# A minibinder at the edge of a fungal β-sheet

An arginine projects from an exposed strand of the target, a ribosomal protein/NADH dehydrogenase domain-containing protein from Sordariomyceta. Leucines, a tyrosine and other basic residues lie around it, and a helix borders the site.

Target sequence: MSGKYAFTKALKEVRFLFCQTGEHSAATRSFVARAYPTMKKNNPQTPILLREAAGTLPKVYARYEFGVEKSQSLEGLSDKQIEDTVTTLVKNGA

Starting binder, 94 residues: GEKYEGWLFKIKLIDDGKVVLRITLIANPSDSSIPKAALPPPLRVDDEEKELRGKRLLAQIIATDEDGKERLFEIWVFINADNSVDPEPVRLIQ

Backbone model:
């Protein structure tokens, strides 16, 4: 449990962008609802933002030290694929 | 749910009566010139939200402390060209 979503030290912020109601964001909404408690519990000092806007396609950003950012579209991904994508960004990052 | 360090912030940014962005995060409150109520740490918008640059928006904020007590605030914010969000932009530029 404590090792799941243990963020790399270089990671400074995670942002999830998605639509509150659109079907294209449904898997992302489900993932963040399930995973946010564990991510925050295991990484209390790292901001994790949920950003919702009408029509926004689902996407995750990771900001690392020195201002480096990476992002990945989550459109069309299953819950498992979203988890794998997020895990790669937050653990293997920069 | 699980207990977290910090307050839960739910923020609506409103342009001309329409919610244009919702932001959720858990963070420690920052000091503020607003009475006793705390604001979230400084926020930024993303490139997907760049159309908000230069706008003065109403922010409705619900801050829930560790004991579950909710506080509601309304504050004007300004979206700067560098994507930063200034609380109370009326004090800065007019």

The binder's second strand pairs with the target's backbone at Leu50 and Glu52. An acidic binder loop faces that arginine, Arg51, along with the target's Arg15 and Lys59. All structures and changes in binding described here are computed, not measured. Each design is made from and compared with the best one so far, called the parent.

## 1. E49Q

The binder's loop residue Glu49 forms a salt bridge with the target's Arg51. With glutamine in its place, predicted binding is stronger, and this design becomes the parent.

Gln49 gives up the bridge and only grazes the target's Leu17 and Thr56. The contacts do not explain the gain, but the binder's Asp46 also pairs with Arg51, so a neutral amide may relieve crowding among the loop's acids.

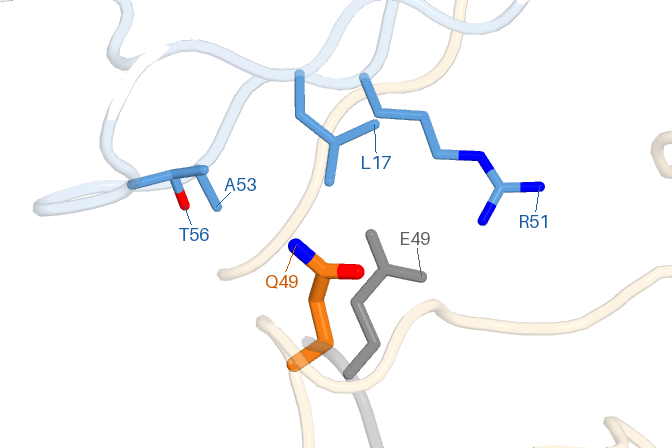
E49Q beside target Leu17, Arg51, Ala53 and Thr56, with the old side chain gray, the new one orange and the target's residues blue. In every panel, a dashed line is a polar contact in that particular model; some don't hold up in repeat predictions, and the text doesn't count them.

## 2. L21S

Leu21, on the binder's second strand, lightly touches the target's Arg51, Glu52 and Ala53 in this parent. The predicted effect of serine is strongly negative, and leucine stays.

The model no longer settles on a reliable placement of the binder, so no new contacts can be read. Leucine's nonpolar bulk may support the strand more than its light contacts suggest.

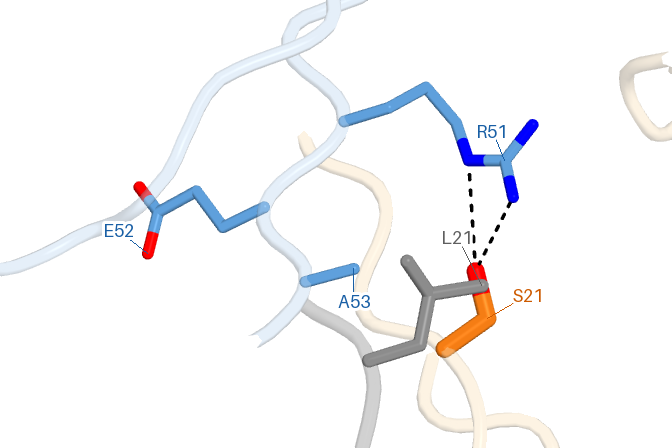
L21S with target Arg51, Glu52 and Ala53.

## 3. L25F/L43I

On the same binder strand, Leu25 brushes the target's Tyr36, Ile48 and Leu49, while loop residue Leu43 has no lasting contact. The pair of edits is predicted to stabilize the complex, and both join E49Q in the new parent.

Phe25 rests against target Leu49, and Ile43 grazes Arg51. Elsewhere in the binder, Leu21 settles against Arg51, and Pro42 gains contact with Leu49 and a backbone hydrogen bond to Arg51, although Asp46 leaves target Leu17. A better filled hydrophobic patch is a plausible cause, but the credit cannot be divided between the edits.

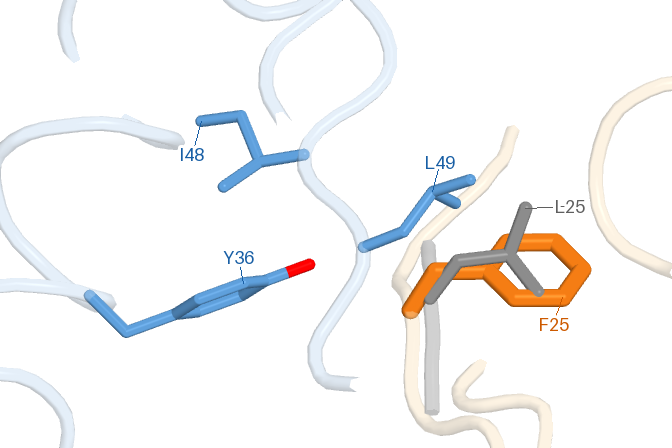
L25F with target Tyr36, Ile48 and Leu49.

## 4. D46E

The binder's Asp46 bridges the target's Arg15 and Arg51 and lies against its Tyr61. Lengthening it to glutamate makes the binder less likely to bind, by the model, and the parent stands.

Glu46 keeps these interactions and adds packing against target Leu17 and Arg51. More contact is not necessarily a better fit: the extra methylene may cost flexibility or strain bridges that aspartate already reaches.

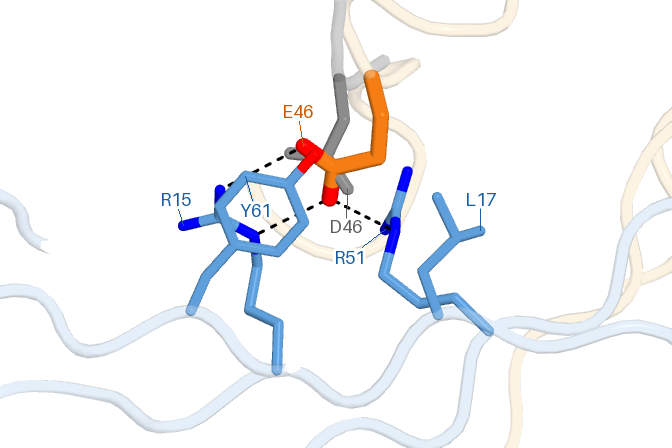
D46E among target Arg15, Leu17, Arg51 and Tyr61.

## 5. L21E/D46E

The binder's Leu21 now leans on target Arg51, which Asp46 engages along with Arg15. When both become glutamate, predicted binding is weaker, and neither edit is kept.

Glu21 adds a salt bridge to Arg51, and Glu46 behaves as before. However, the binder's Pro42 loses its hydrogen bond to Arg51, and its Glu48 leaves target Leu17. D46E is unfavorable by itself, so this design says little about L21E.

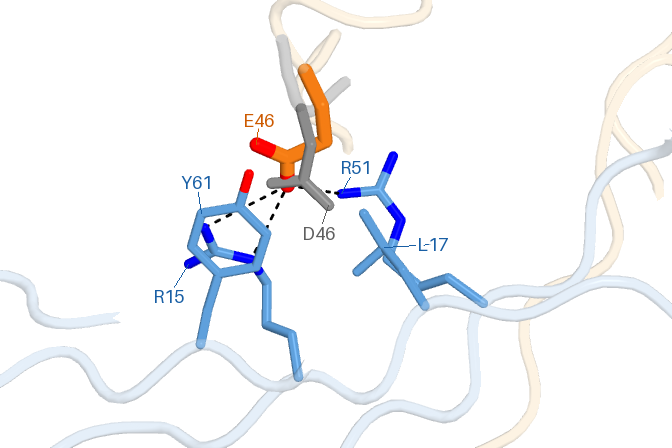
D46E in the double edit, with target Arg15, Leu17, Arg51 and Tyr61.

## 6. L21E

Here the binder's Leu21, lying against target Arg51, changes alone. Glutamate is predicted to destabilize the complex and is set aside.

Glu21 both touches Arg51 and pairs with its charge, but hydrogen bonds from binder Pro42 to Arg51 and from binder Arg22 to target Gln20 disappear. The bridge probably does not repay the cost of putting a charge where leucine covered the arginine's side chain.

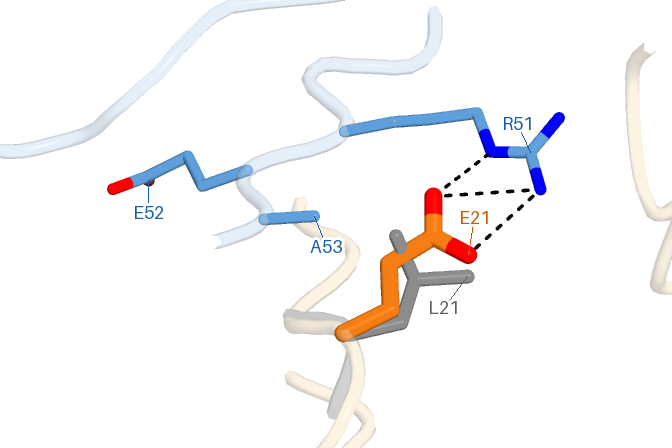
L21E with target Arg51, Glu52 and Ala53.

## 7. P29K/D31Q

Pro29 and Asp31 occupy a binder loop and make no persistent contact with the target. Predicted binding is essentially unchanged with lysine and glutamine there, and the parent is retained.

Neither new residue engages the target, which likely explains the tolerance. Binder Tyr4 parts from target Pro37, and binder Pro42 from target Leu49, with no evident net cost.

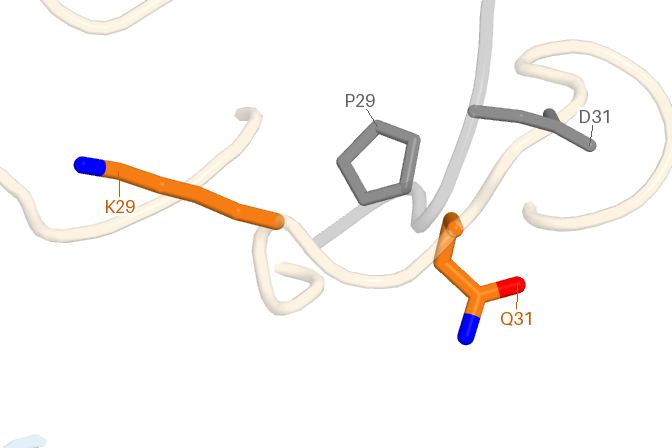
D31Q and P29K, with the old binder laid onto the new pose and no target residue close enough to be drawn.

## 8. S32A/D46E

The binder's Ser32 is a loop residue clear of the target, whereas its Asp46 pairs with target Arg15 and Arg51. The predicted effect of editing both is negative, so neither edit carries forward.

Ala32 remains out of contact. Glu46 keeps the bridges and presses against both arginines, Leu17 and Tyr61, while binder Arg22 loses its hydrogen bond to target Gln20. D46E could account for the decline, leaving the effect of S32A unknown.

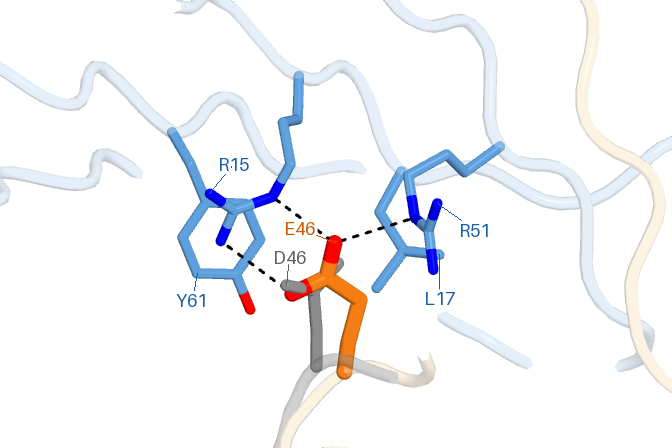
D46E in the S32A design, with target Arg15, Leu17, Arg51 and Tyr61.

## 9. S33K/D46E

The neighboring Ser33 also stays off the target, and it changes together with the binder's arginine-bridging Asp46. By the model, this design is less likely to bind, and the parent remains.

Lys33 finds no partner. Glu46 again holds its bridges, and the bond from binder Arg22 to target Gln20 is again absent. The longer acid is the likeliest cause, since every design containing it falls behind the parent.

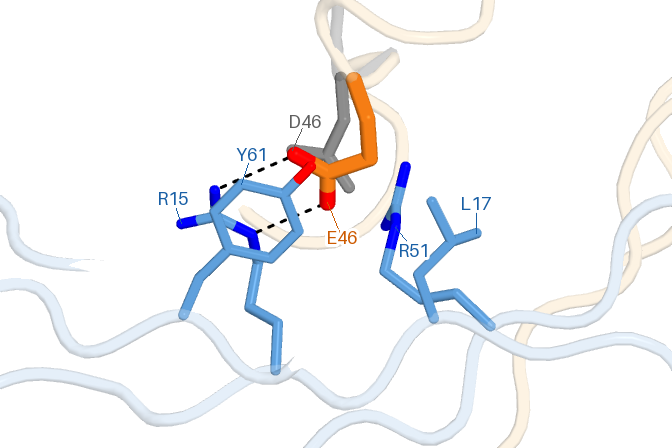
D46E in the S33K design, with target Arg15, Leu17, Arg51 and Tyr61.

## 10. D47M/E48P

In the binder's acidic loop, Asp47 skims target Tyr61. Glu48 lies against target Leu17, forms a salt bridge with Lys59 and hydrogen-bonds to Tyr61. With methionine and proline, predicted binding is much weaker, and both edits are dropped.

Met47 reaches target Ala53, but Pro48 makes no stable contact. Binder Asp46 loses its bridge to Arg15, and Pro42 loses hold of target Leu49 and Arg51. The removal of charges and proline's backbone constraint may together reshape the loop, though neither edit is isolated.

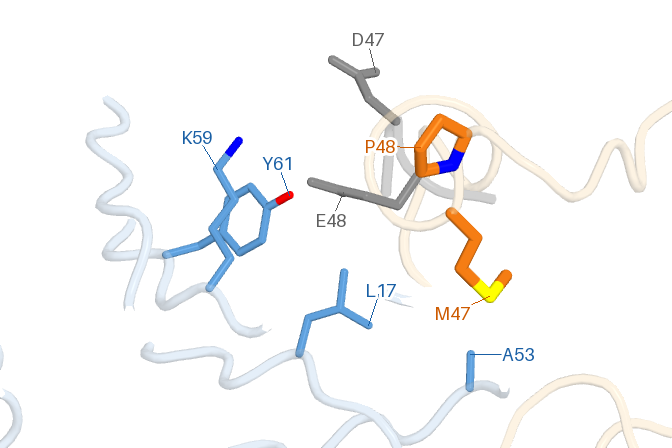
E48P and D47M with target Leu17, Ala53, Lys59 and Tyr61.

## 11. R44E

The binder's loop residue Arg44 makes a backbone hydrogen bond to target Arg51. Reversing its charge has a negative predicted effect, so arginine stays.

Glu44 preserves the bond, and the contacts offer no explanation. Another acid may be unwelcome in an already acidic loop, even opposite a basic surface.

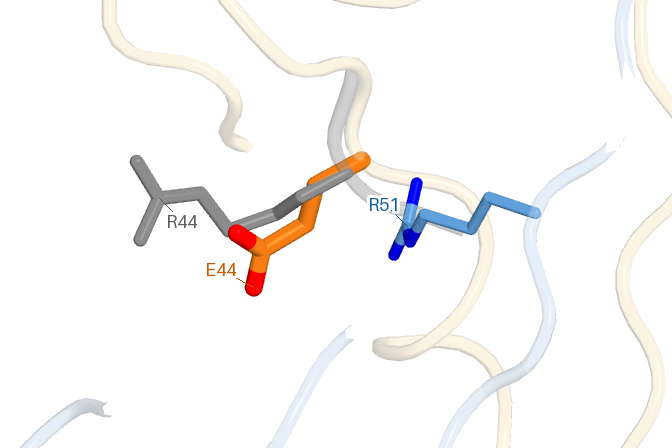
R44E with target Arg51.

## 12. T24K

The binder's Thr24 pairs backbone to backbone with target Leu50 and also lies against that residue. Lysine here is predicted to destabilize the complex and is not adopted.

Lys24 keeps both interactions and adds a salt bridge to target Glu52. Threonine's branched side chain favors a strand conformation, which may be worth more than a bridge made by a flexible lysine.

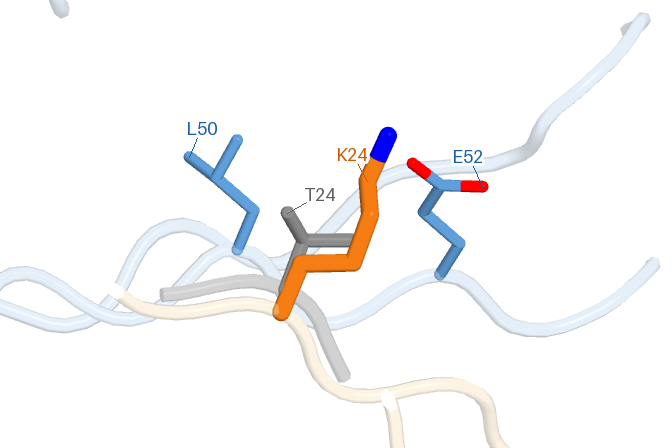
T24K with target Leu50 and Glu52.

## 13. Y4G/E48M

Tyr4, near the binder's N-terminus, touches Pro37 of the target's helix, while binder Glu48 engages target Leu17, Lys59 and Tyr61. Predicted binding is weaker with glycine and methionine, and the parent is unchanged.

Gly4 loses the helix contact. Met48 still meets Leu17 but lacks the salt bridge and hydrogen bond, and binder Pro42 releases target Leu49 and Arg51. The missing polar bonds are a plausible cause, since design 7 tolerates losing the Tyr4 contact, but Y4G may also contribute.

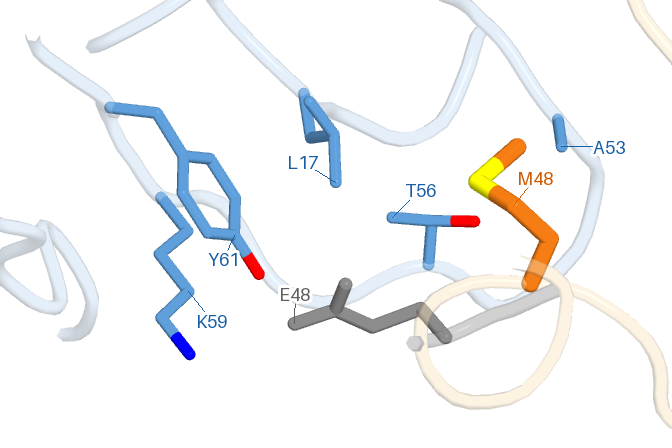
E48M with target Leu17, Ala53, Thr56, Lys59 and Tyr61.

## 14. F25I

The binder's Phe25 sits against target Leu49. With isoleucine, the model finds the binder less likely to bind, and phenylalanine is kept.

Ile25 still touches Leu49, and binder Asp46 and Glu48 gain packing against target Leu17 and Tyr61, respectively. Yet the Leu21 and Pro42 contacts that appeared in design 3 vanish. The aromatic ring seems to seat this region better than a smaller aliphatic group, supporting a role for L25F in the earlier gain.

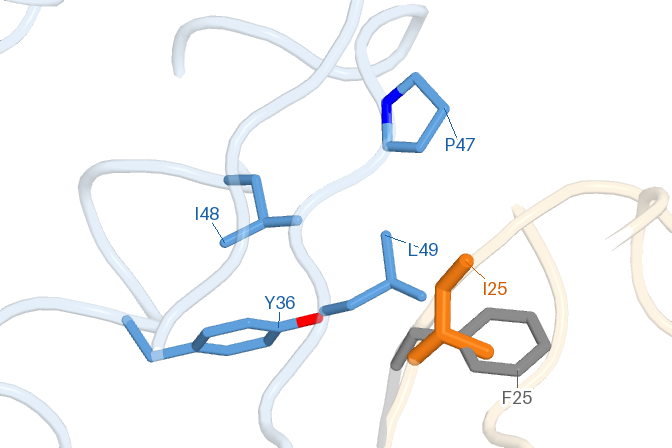
F25I with target Tyr36, Pro47, Ile48 and Leu49.

## 15. R22D/T24V

The binder's Arg22 pairs with the backbone of target Glu52, and it touches and hydrogen-bonds to Gln20. Binder Thr24 pairs with target Leu50. The predicted effect of the combined edits is strongly negative, and both are discarded.

The backbone pairing survives, and Val24 still lies against Leu50, but Asp22 loses Gln20. Binder Tyr4, Leu21 and Pro42 also lose packing contacts. Aspartate is a poor strand former and may repel Glu52, although the loss of threonine's hydroxyl could matter too.

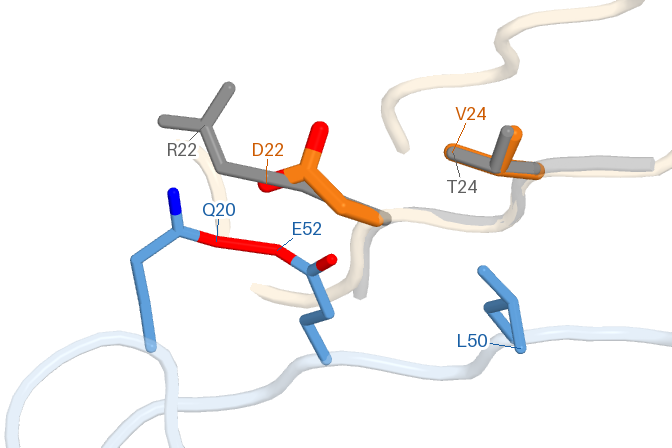
R22D and T24V with target Gln20, Leu50 and Glu52.

## 16. I26S

Ile26, on the binder's second strand, rests against the target's helical Tyr36 and Lys40 and hydrogen-bonds to them through the backbone. The predicted effect of serine is neutral, and the parent keeps isoleucine.

Ser26 retains the hydrogen bonds and the Lys40 contact, giving up the packing against Tyr36. This position appears to depend more on backbone than on side-chain bulk.

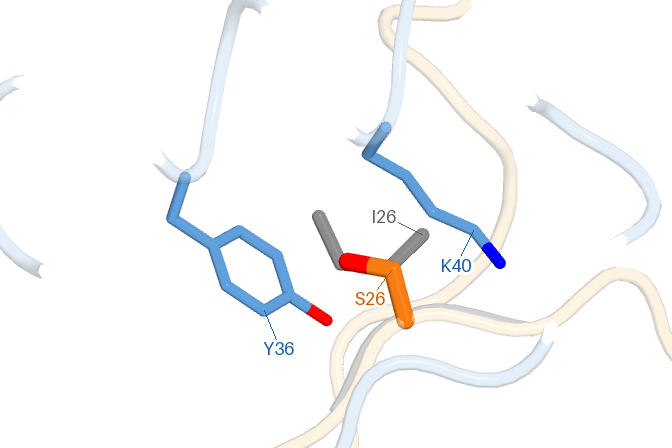
I26S with target Tyr36 and Lys40.

## 17. L21D

The binder's Leu21, which covers part of target Arg51, becomes aspartate. This is predicted to destabilize the complex greatly, and leucine remains.

Asp21 forms a salt bridge with Arg51 but loses the packing. The Pro42 hydrogen bond to Arg51 and the Tyr4 contact with target Pro37 also go. Serine and aspartate both fare very poorly here, and the longer glutamate less so, suggesting a need for nonpolar reach rather than charge.

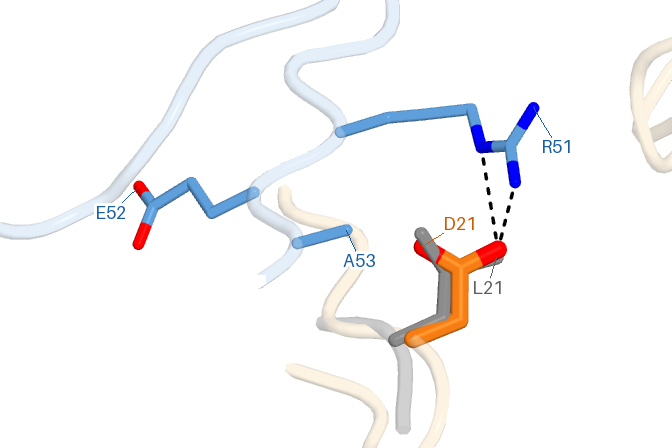
L21D with target Arg51, Glu52 and Ala53.

## 18. I23F

The binder's strand residue Ile23 also lies against target Arg51. Predicted binding is weaker with phenylalanine, and the edit is not retained.

Phe23 keeps that contact, and binder Asp46 gains one with target Leu17. However, binder Leu21 leaves Arg51, and Pro42 loses both Leu49 and Arg51. The ring probably crowds its neighbors in a space that isoleucine already fills.

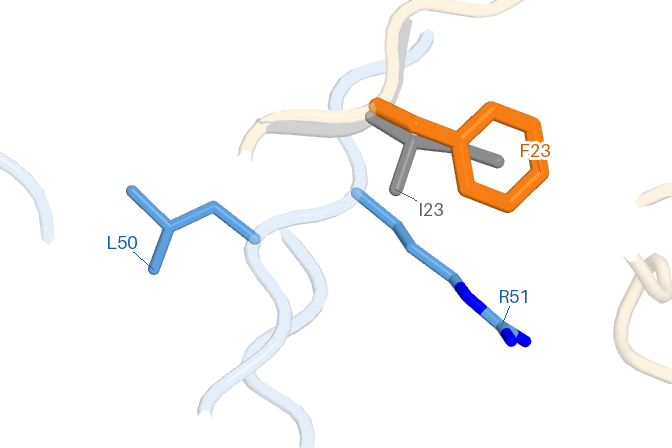
I23F with target Leu50 and Arg51.

## The resulting binder

The best overall is design 3, carrying L25F/L43I/E49Q. Its predicted binding is much stronger than that of the starting binder, and its interface is modelled with confidence.

Final sequence: GEKYEGWLFKIKLIDDGKVVLRITFIANPSDSSIPKAALPPPIRVDDEQKELRGKRLLAQIIATDEDGKERLFEIWVFINADNSVDPEPVRLIQ

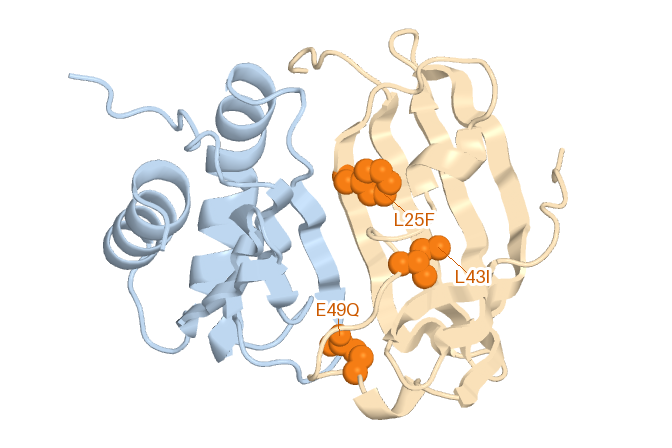
The final complex, with the target pale blue, the binder pale orange and the side chains that differ from the start as orange spheres.

## What this target wants

The predictions favor a binder strand paired to the target's backbone at Leu50 and Glu52, with well-sized nonpolar side chains alongside. Binder Leu21 and Ile23 cover target Arg51, and the aromatic Phe25 meets target Leu49. Threonine is preferred to lysine at binder position 24, and Arg22 is best kept for its reach to target Gln20, although it was never edited alone. Position 26 contributes backbone hydrogen bonds and tolerates a small side chain.

In the binder's loop, the predictions favor selectively placed charge: a short Asp46 between target Arg15 and Arg51, a neutral Gln49, and probably Glu48 against target Lys59 and Tyr61. Pro42 and Arg44 supply backbone hydrogen bonds to Arg51.

They disfavor small polar or acidic residues at binder position 21, a ring at 23, an acid at 44 and a longer acid at 46. Although this surface is basic, no edit that adds a salt bridge improves predicted binding, and close fit around Arg51 appears to matter more.